# Designing a nanobody against an archaeal RNA polymerase

The target is a protein chain from the DNA-directed RNA polymerase of a Thermoprotei archaeon, possibly a single domain. Its site consists mostly of strands and adjoining loops, with hydrophobic side chains set among polar and charged ones.

Target sequence: MIHIAERLTPDRVRPGDRYYKDTVTFEVVEVNKTADIRGMSIYIIAYRIIDHRGNRTFTSPVAHLFVTSGEDVKKHIMKVIDDYIKLRDQLLSAIR

Starting nanobody: QVQLQESGGGSVQAGGSLKLSCAASGRTFSISYIGWFRQAPGQDREFVATIDWDGSTNYADSVKGRFTISRDNAKNTGYLQMNSLKPEDTAVYYCAAFVRVSRGSYKFTAYWGQGTQVTVSS

Computed backbone of the complex, before any changes:
Amino acid sequence: MIHIAERLTPDRVRPGDRYYKDTVTFEVVEVNKTADIRGMSIYIIAYRIIDHRGNRTFTSPVAHLFVTSGEDVKKHIMKVIDDYIKLRDQLLSAIR
Amino acid sequence: QVQLQESGGGSVQAGGSLKLSCAASGRTFSISYIGWFRQAPGQDREFVATIDWDGSTNYADSVKGRFTISRDNAKNTGYLQMNSLKPEDTAVYYCAAFVRVSRGSYKFTAYWGQGTQVTVSS
Repeated sequence: MIHIAERLTPDRVRPGDRYYKDTVTFEVVEVNKTADIRGMSIYIIAYRIIDHRGNRTFTSPVAHLFVTSGEDVKKHIMKVIDDYIKLRDQLLSAIR
Repeated sequence: QVQLQESGGGSVQAGGSLKLSCAASGRTFSISYIGWFRQAPGQDREFVATIDWDGSTNYADSVKGRFTISRDNAKNTGYLQMNSLKPEDTAVYYCAAFVRVSRGSYKFTAYWGQGTQVTVSS
């Protein structure tokens, strides 16, 4: 049996979209589709990380995620969130 | 108005290494990101790595820990060091430069190189 997972293609991503894990929000700031050479588009997703922990909120500078038209953007977004959480937890551990 | 020239492609046995270069000319002071993308026969172009002006990097999961992107702003050149190469890394590798459409914009114009072939045999 083939299970077809729902994919989030980059053409469906809009400014203001939010993706959540743990205390962390990936917030889309802007989506840019580049001019395509040789029949493929590159999407540049401007985003920020917002981390609500207790009474504190961390908001990152805007960063950019580069994806191609055929990719599942949700996998890339979750990797960004996971990488942030890993770094955050490593830094908190080092302080203790 | 940026022109890019890639070099360093070639053939290598699995486990080997190659270093790609991307020399930029023109209005190079305006480049925000240099990126590498690749396309294997019959597949969509895939993101490999980016490096922004301040040296911050991002990598596709499939290459993380094996590939290192760098840039030399004085020489207007980006690099992709590719170690522990696998047959699955066989592709045409494209360099891209991303220039902001206007000051303060989150939107970019992309400039592309012509591509360089990397072939990894088992």

All structures and binding outcomes here are computer predictions, with nothing measured. Numbering runs sequentially along each chain, without an antibody scheme. Each candidate is built from and compared with the reference, the best design so far.

## The CDR loops and the strand face

Are S32Y and N58R together expected to increase affinity? Yes, an increase is expected, and this candidate becomes the reference. Binder position 32 makes no steady contact as either residue. Asn58 grazes the target's Leu65 and Lys79, while Arg58 grazes its Tyr47. Such faint contacts do not explain the gain.

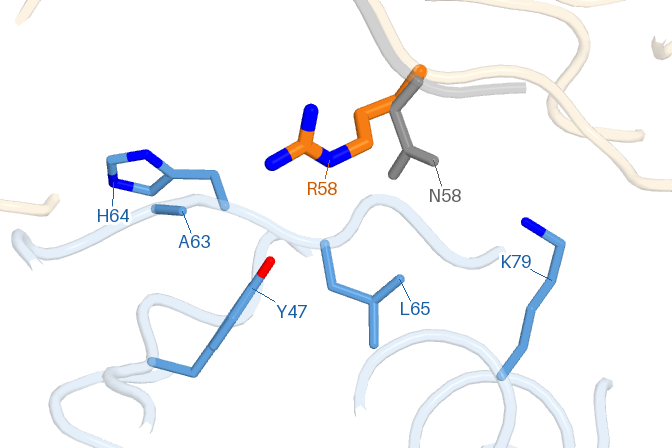
N58R near target Tyr47, Leu65 and Lys79, with the old side chain gray, the new one orange and target residues blue. Only one of the repeated predictions is pictured each time, with dashes for its possible hydrogen bonds; the text goes by what most predictions agree on, which may be fewer bonds.

Does K107H weaken binding? Yes, the model says it does. Both side chains lie against the target's Glu30 and Asn32, but histidine is mostly uncharged and may lose lysine's attraction to the glutamate. Binder Glu46 also comes near the like-charged target Glu71.

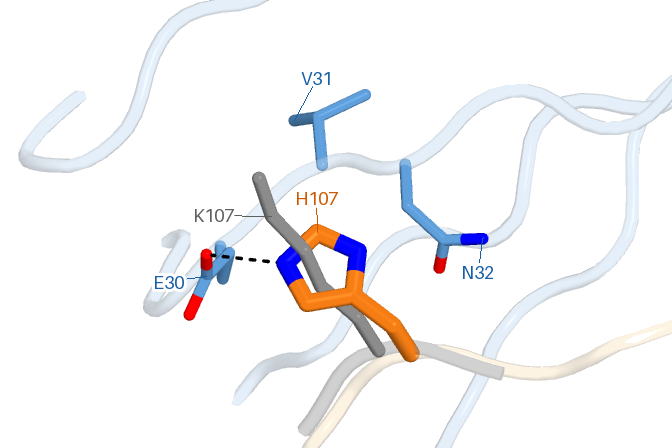
K107H beside target Glu30 and Asn32.

Do Y33F and R58P make binding tighter, looser or the same? Looser, by prediction. Binder Phe33 still rests on the target's His64 and Phe66 but lacks tyrosine's hydrogen bond to His64. Pro58 loses arginine's faint contact and could distort the backbone. This pair alone cannot show which matters.

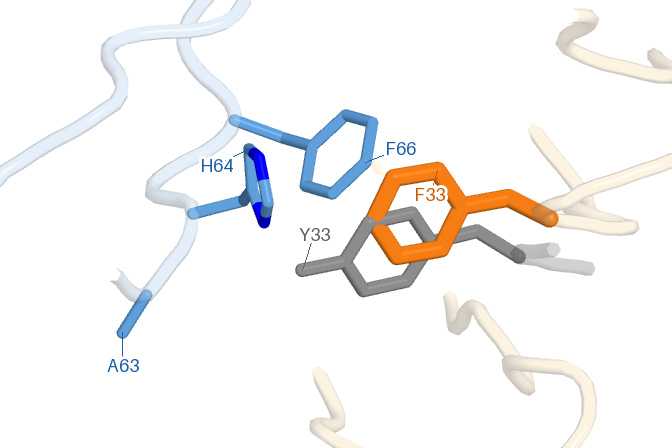
Y33F beside target His64 and Phe66.

Should T50K with Y106F raise affinity? No, a large decrease is expected, with no reliable binding pose. In the reference, binder Thr50 touches the target's Phe66, and Tyr106 covers its Val29, Glu30, Ala46 and Val62. A charge against Phe66 or the lost hydroxyl could be responsible.

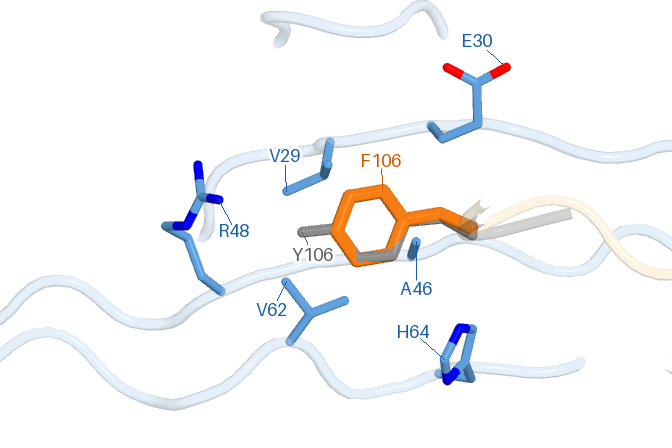
Y106F with target Val29, Glu30, Ala46 and Val62.

Do F98Y and Y106F weaken binding? Yes, severely in the prediction, and the model cannot place the binder confidently. Binder Phe98 normally sits on the target's Ile44 and Phe66, where a hydroxyl may be hard to bury. Y106F is again present, so the cause stays open.

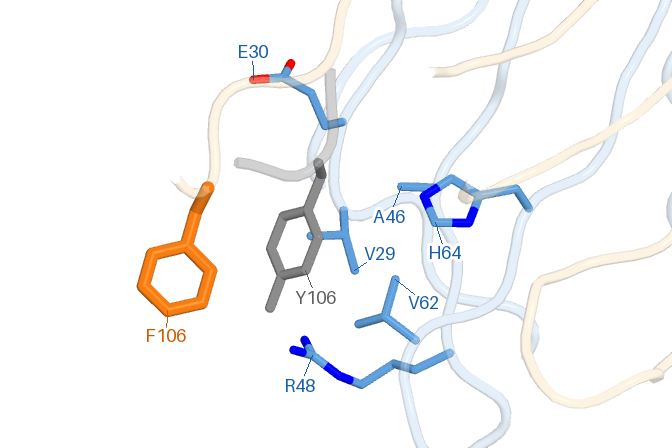
Y106F laid onto the earlier pose, near target Val29, Glu30, Ala46 and Val62.

How does Y33F fare alone: tighter, looser or the same? Predicted binding is tighter, giving a new reference. The hydrogen bond to target His64 goes, but the pose shifts and Phe33 reaches Ile44 as well as His64 and Phe66. Binder Tyr32 now touches His64 too, although binder Arg45 loses a salt bridge to target Asp36.

The plain ring probably settles better into this hydrophobic patch. The result also points to R58P as the liability in the earlier pair.

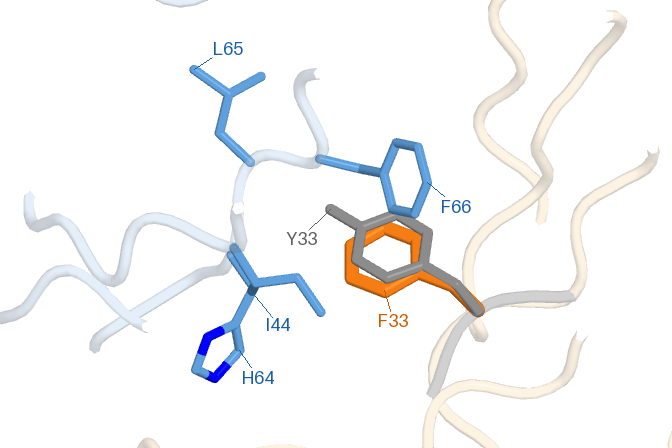
Y33F with target Ile44, His64 and Phe66, the old binder laid onto the new pose.

## The flanks of CDR3 and CDR1

Is A110P expected to increase affinity? Yes, an increase is expected, and the reference takes up the proline. Binder Ala110 only brushes the target's Thr34 and Ala35, whereas Pro110 sits against Thr34. Its ring may both fill the gap and stiffen the end of CDR3.

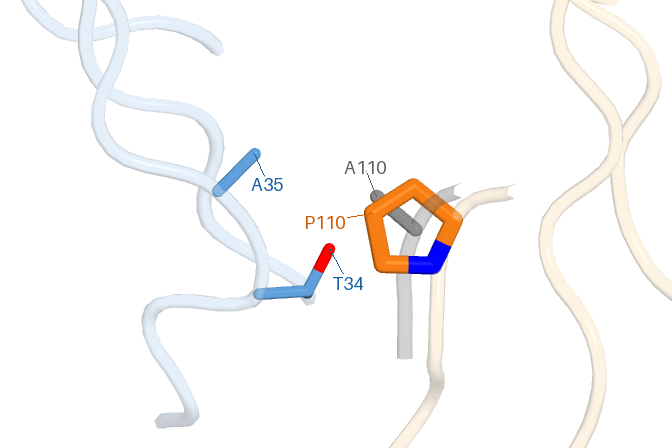
A110P beside target Thr34 and Ala35.

Does F29S weaken binding? Yes, the predicted loss is large. Neither residue steadily touches the target, yet binder Tyr32 loses target His64 and binder Phe33 loses target Ile44. Phe29 plausibly supports CDR1 from within, holding these neighbors in place.

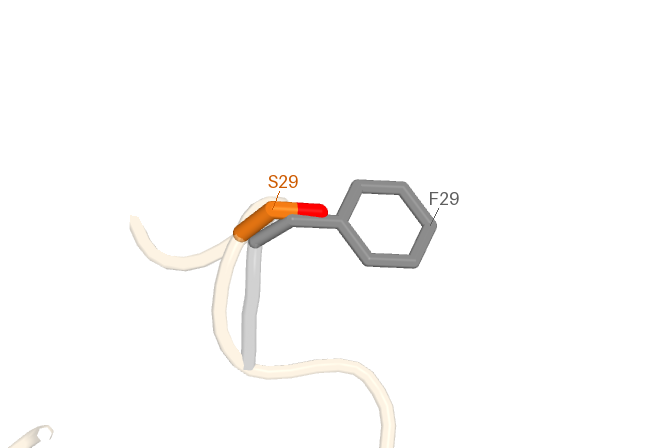
F29S with the old binder laid onto the new pose and no target residue close enough to draw.

## Around the target's Phe66 and Val62

Does T50Q give tighter, looser or unchanged binding? Far looser, the model predicts, and no trustworthy pose emerges. Binder Thr50 fits against the target's Phe66, where glutamine may be too long and polar.

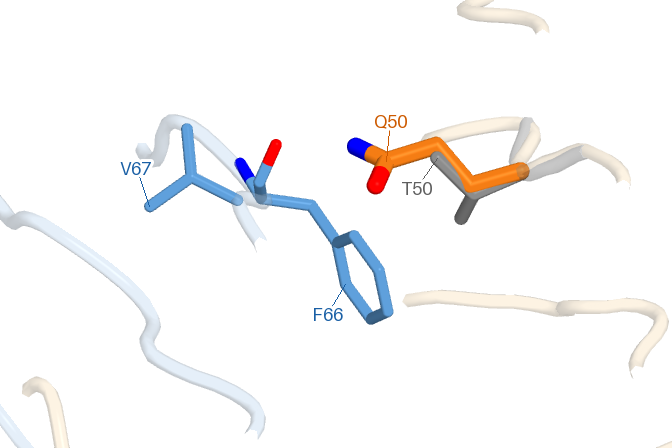
T50Q laid onto the earlier pose, near target Phe66 and Val67.

Would F33R with Y106F improve affinity? No, a steep drop is expected, with the pose unresolved. Arginine puts a charge where binder Phe33 meets the target's Ile44, His64 and Phe66. That looks unfavorable, but its effect cannot be separated from that of removing the binder's Tyr106 hydroxyl.

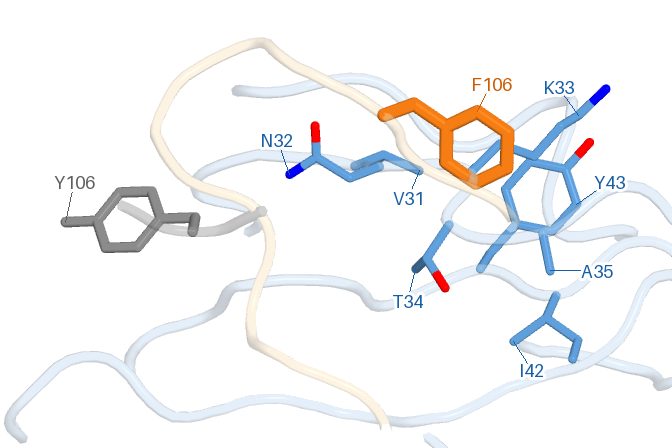
Y106F laid onto the earlier pose, near target Asn32, Lys33 and Thr34.

Do F98H and Y106V weaken binding? Yes, greatly, according to the model, which finds no convincing arrangement. Histidine is more polar than binder Phe98, which lies on the target's Ile42, Ile44 and Phe66. Valine probably cannot span the target surface from Val29 to Val62 as tyrosine does. Either could account for the loss.

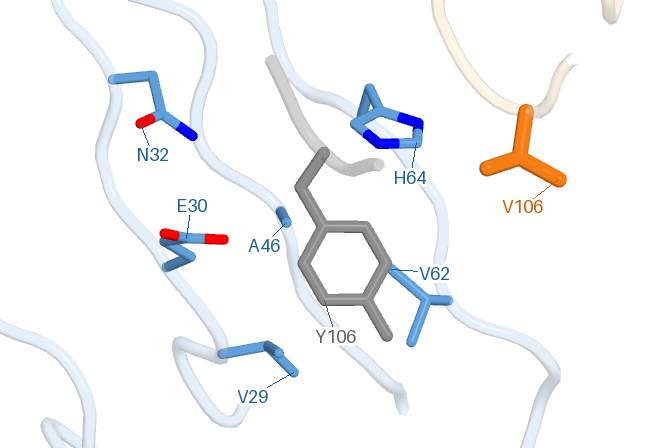
Y106V laid onto the earlier pose, near target Val29, Glu30, Ala46 and Val62.

With T50Y, is binding tighter, looser or the same? It is predicted to be much looser, again without a dependable pose. An aromatic partner for the target's Phe66 sounds attractive, but the space that threonine occupies seems too small for a ring.

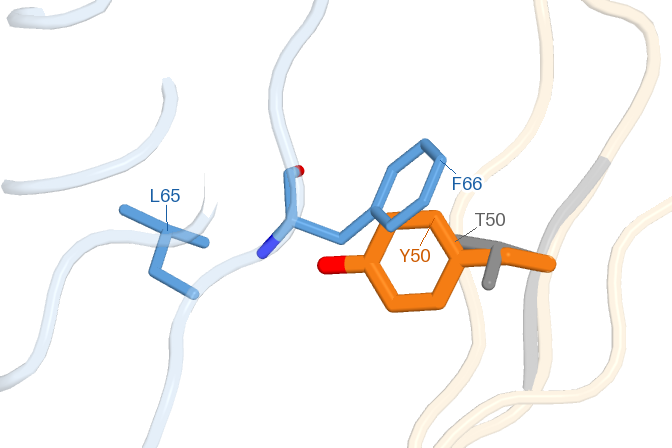
T50Y laid onto the earlier pose, near target Leu65 and Phe66.

Are T50V and D54G expected to increase affinity? Yes, an increase is expected, and both enter the reference. Valine keeps the contact with target Phe66 and has threonine's shape, with a methyl replacing the hydroxyl. That fits a small hydrophobic space. Binder position 54 has no steady contact before or after, but glycine could ease the CDR2 turn, so neither substitution gets sole credit.

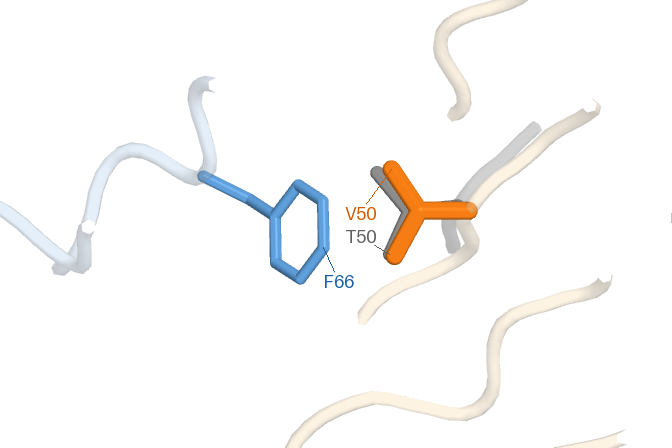
T50V against target Phe66.

## Around the target's His64

Do Y32A and F33Y weaken binding? Yes, by a wide predicted margin. Binder Ala32 no longer reaches the target's His64. Tyr33 regains its hydrogen bond to His64 but gives up Ile44, and several framework contacts disappear. The restored bond apparently cannot make up for the lost packing.

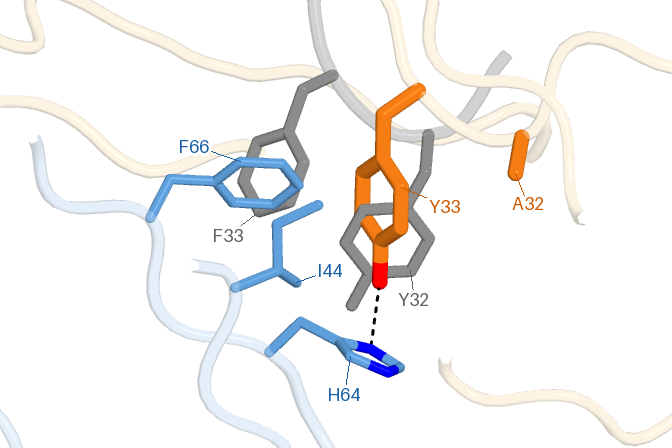
Y32A and F33Y with target Ile44, His64 and Phe66.

Is binding with F108S tighter, looser or the same? Looser, as modelled. Binder Phe108 rests on the target's Ile44 and His64, while its backbone hydrogen-bonds to Asn32 and Thr34. Serine merely skims target residues 33 to 35. CDR3 forms other backbone bonds, but its Tyr106 leaves target Val29, Glu30 and Ala46, suggesting that Phe108 anchors the loop.

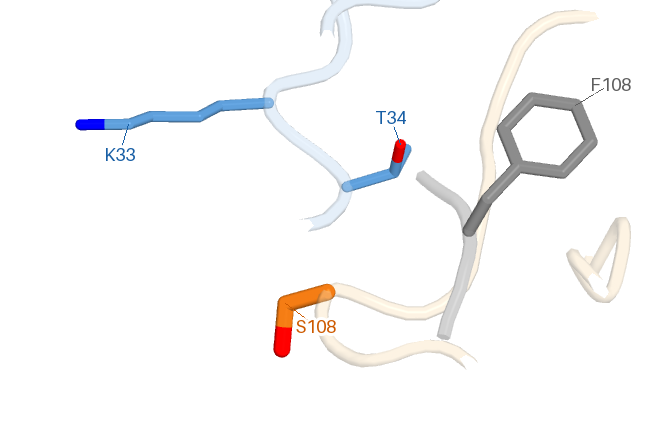
F108S near target Lys33 and Thr34, the old binder laid onto the new pose.

Should F33Y with R100G increase affinity? No, a large decrease is expected. Binder Tyr33 again trades packing on target Ile44 for a hydrogen bond to His64, while Gly100 loses arginine's bond to that same histidine. The pose shifts, and binder Tyr32 leaves His64 as well. Both substitutions may contribute.

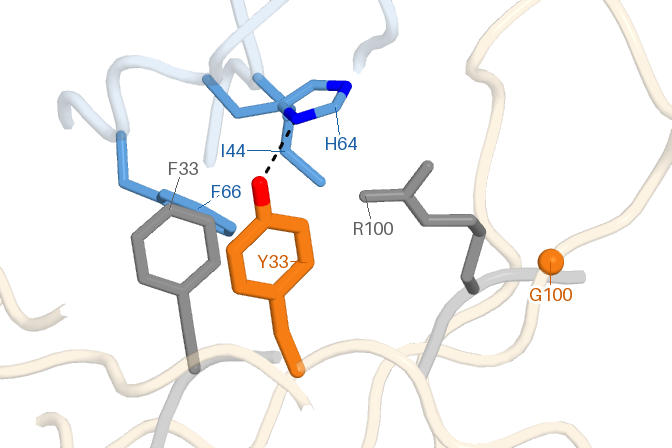
F33Y and R100G with target Ile44, His64 and Phe66.

Do Y106I and F108H weaken binding? Yes, sharply in the prediction, leaving the pose uncertain. Isoleucine removes the broad ring over the target's Val29, Ala46 and Val62, and histidine brings polarity to its Ile44. Both CDR3 contacts change at once, so their shares are unknown.

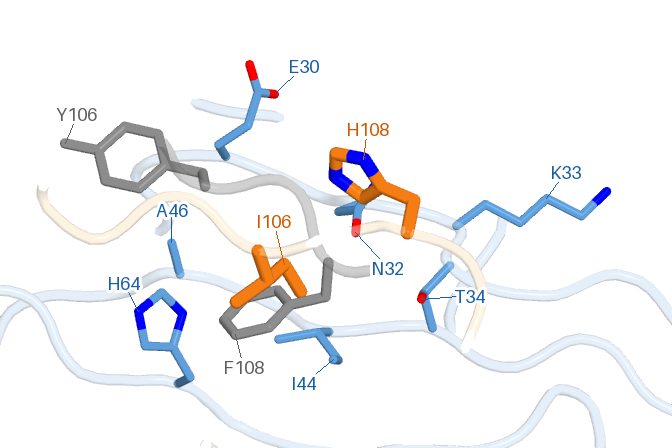
Y106I and F108H laid onto the earlier pose, near target Glu30, Ile44, Ala46 and His64.

## What the target wants

The best design carries S32Y, Y33F, T50V, D54G, N58R and A110P. Its modelled interface is confident, and its predicted binding is far better than that of the start.

Final nanobody: QVQLQESGGGSVQAGGSLKLSCAASGRTFSIYFIGWFRQAPGQDREFVAVIDWGGSTRYADSVKGRFTISRDNAKNTGYLQMNSLKPEDTAVYYCAAFVRVSRGSYKFTPYWGQGTQVTVSS

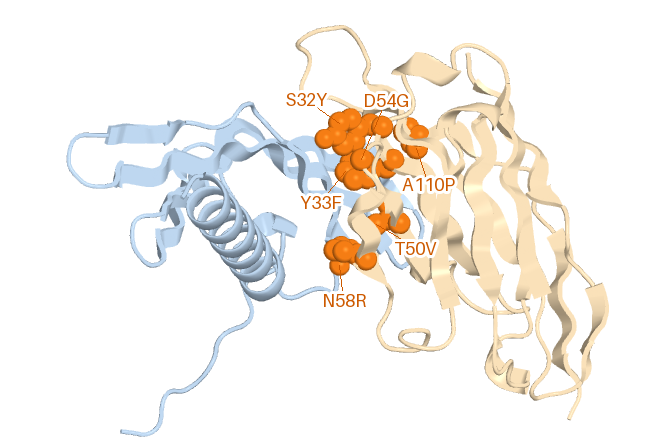
The final complex, with the target pale blue, the binder pale orange and substituted side chains as orange spheres.

The predictions favor hydrophobic cover for the target's Ile44, His64 and Phe66, supplied by binder Phe33, Phe98 and Phe108, with Tyr32 alongside. Position 50 appears to need a small branched residue, and proline suits position 110 against target Thr34. Binder Tyr106 is best kept, since every candidate replacing it does much worse in the model, although it is never changed alone.

Around this center, the modelled complex uses charged partners. Binder Arg58 forms a salt bridge with target Glu71 and hydrogen bonds to His76 and the Phe66 backbone. Binder Arg100 bonds to target His64, binder Asp44 pairs with target Arg38, and lysine is favored over histidine at binder position 107. The framework's Phe37, Phe47 and Trp112 extend the packing over target Ile37, Met40, Ile42 and Phe66.

The predictions argue against long or bulky residues at binder position 50, proline at 58, and polar replacements for the central phenylalanines. They also favor keeping binder Phe29, which seems to support the interface without steadily touching the target.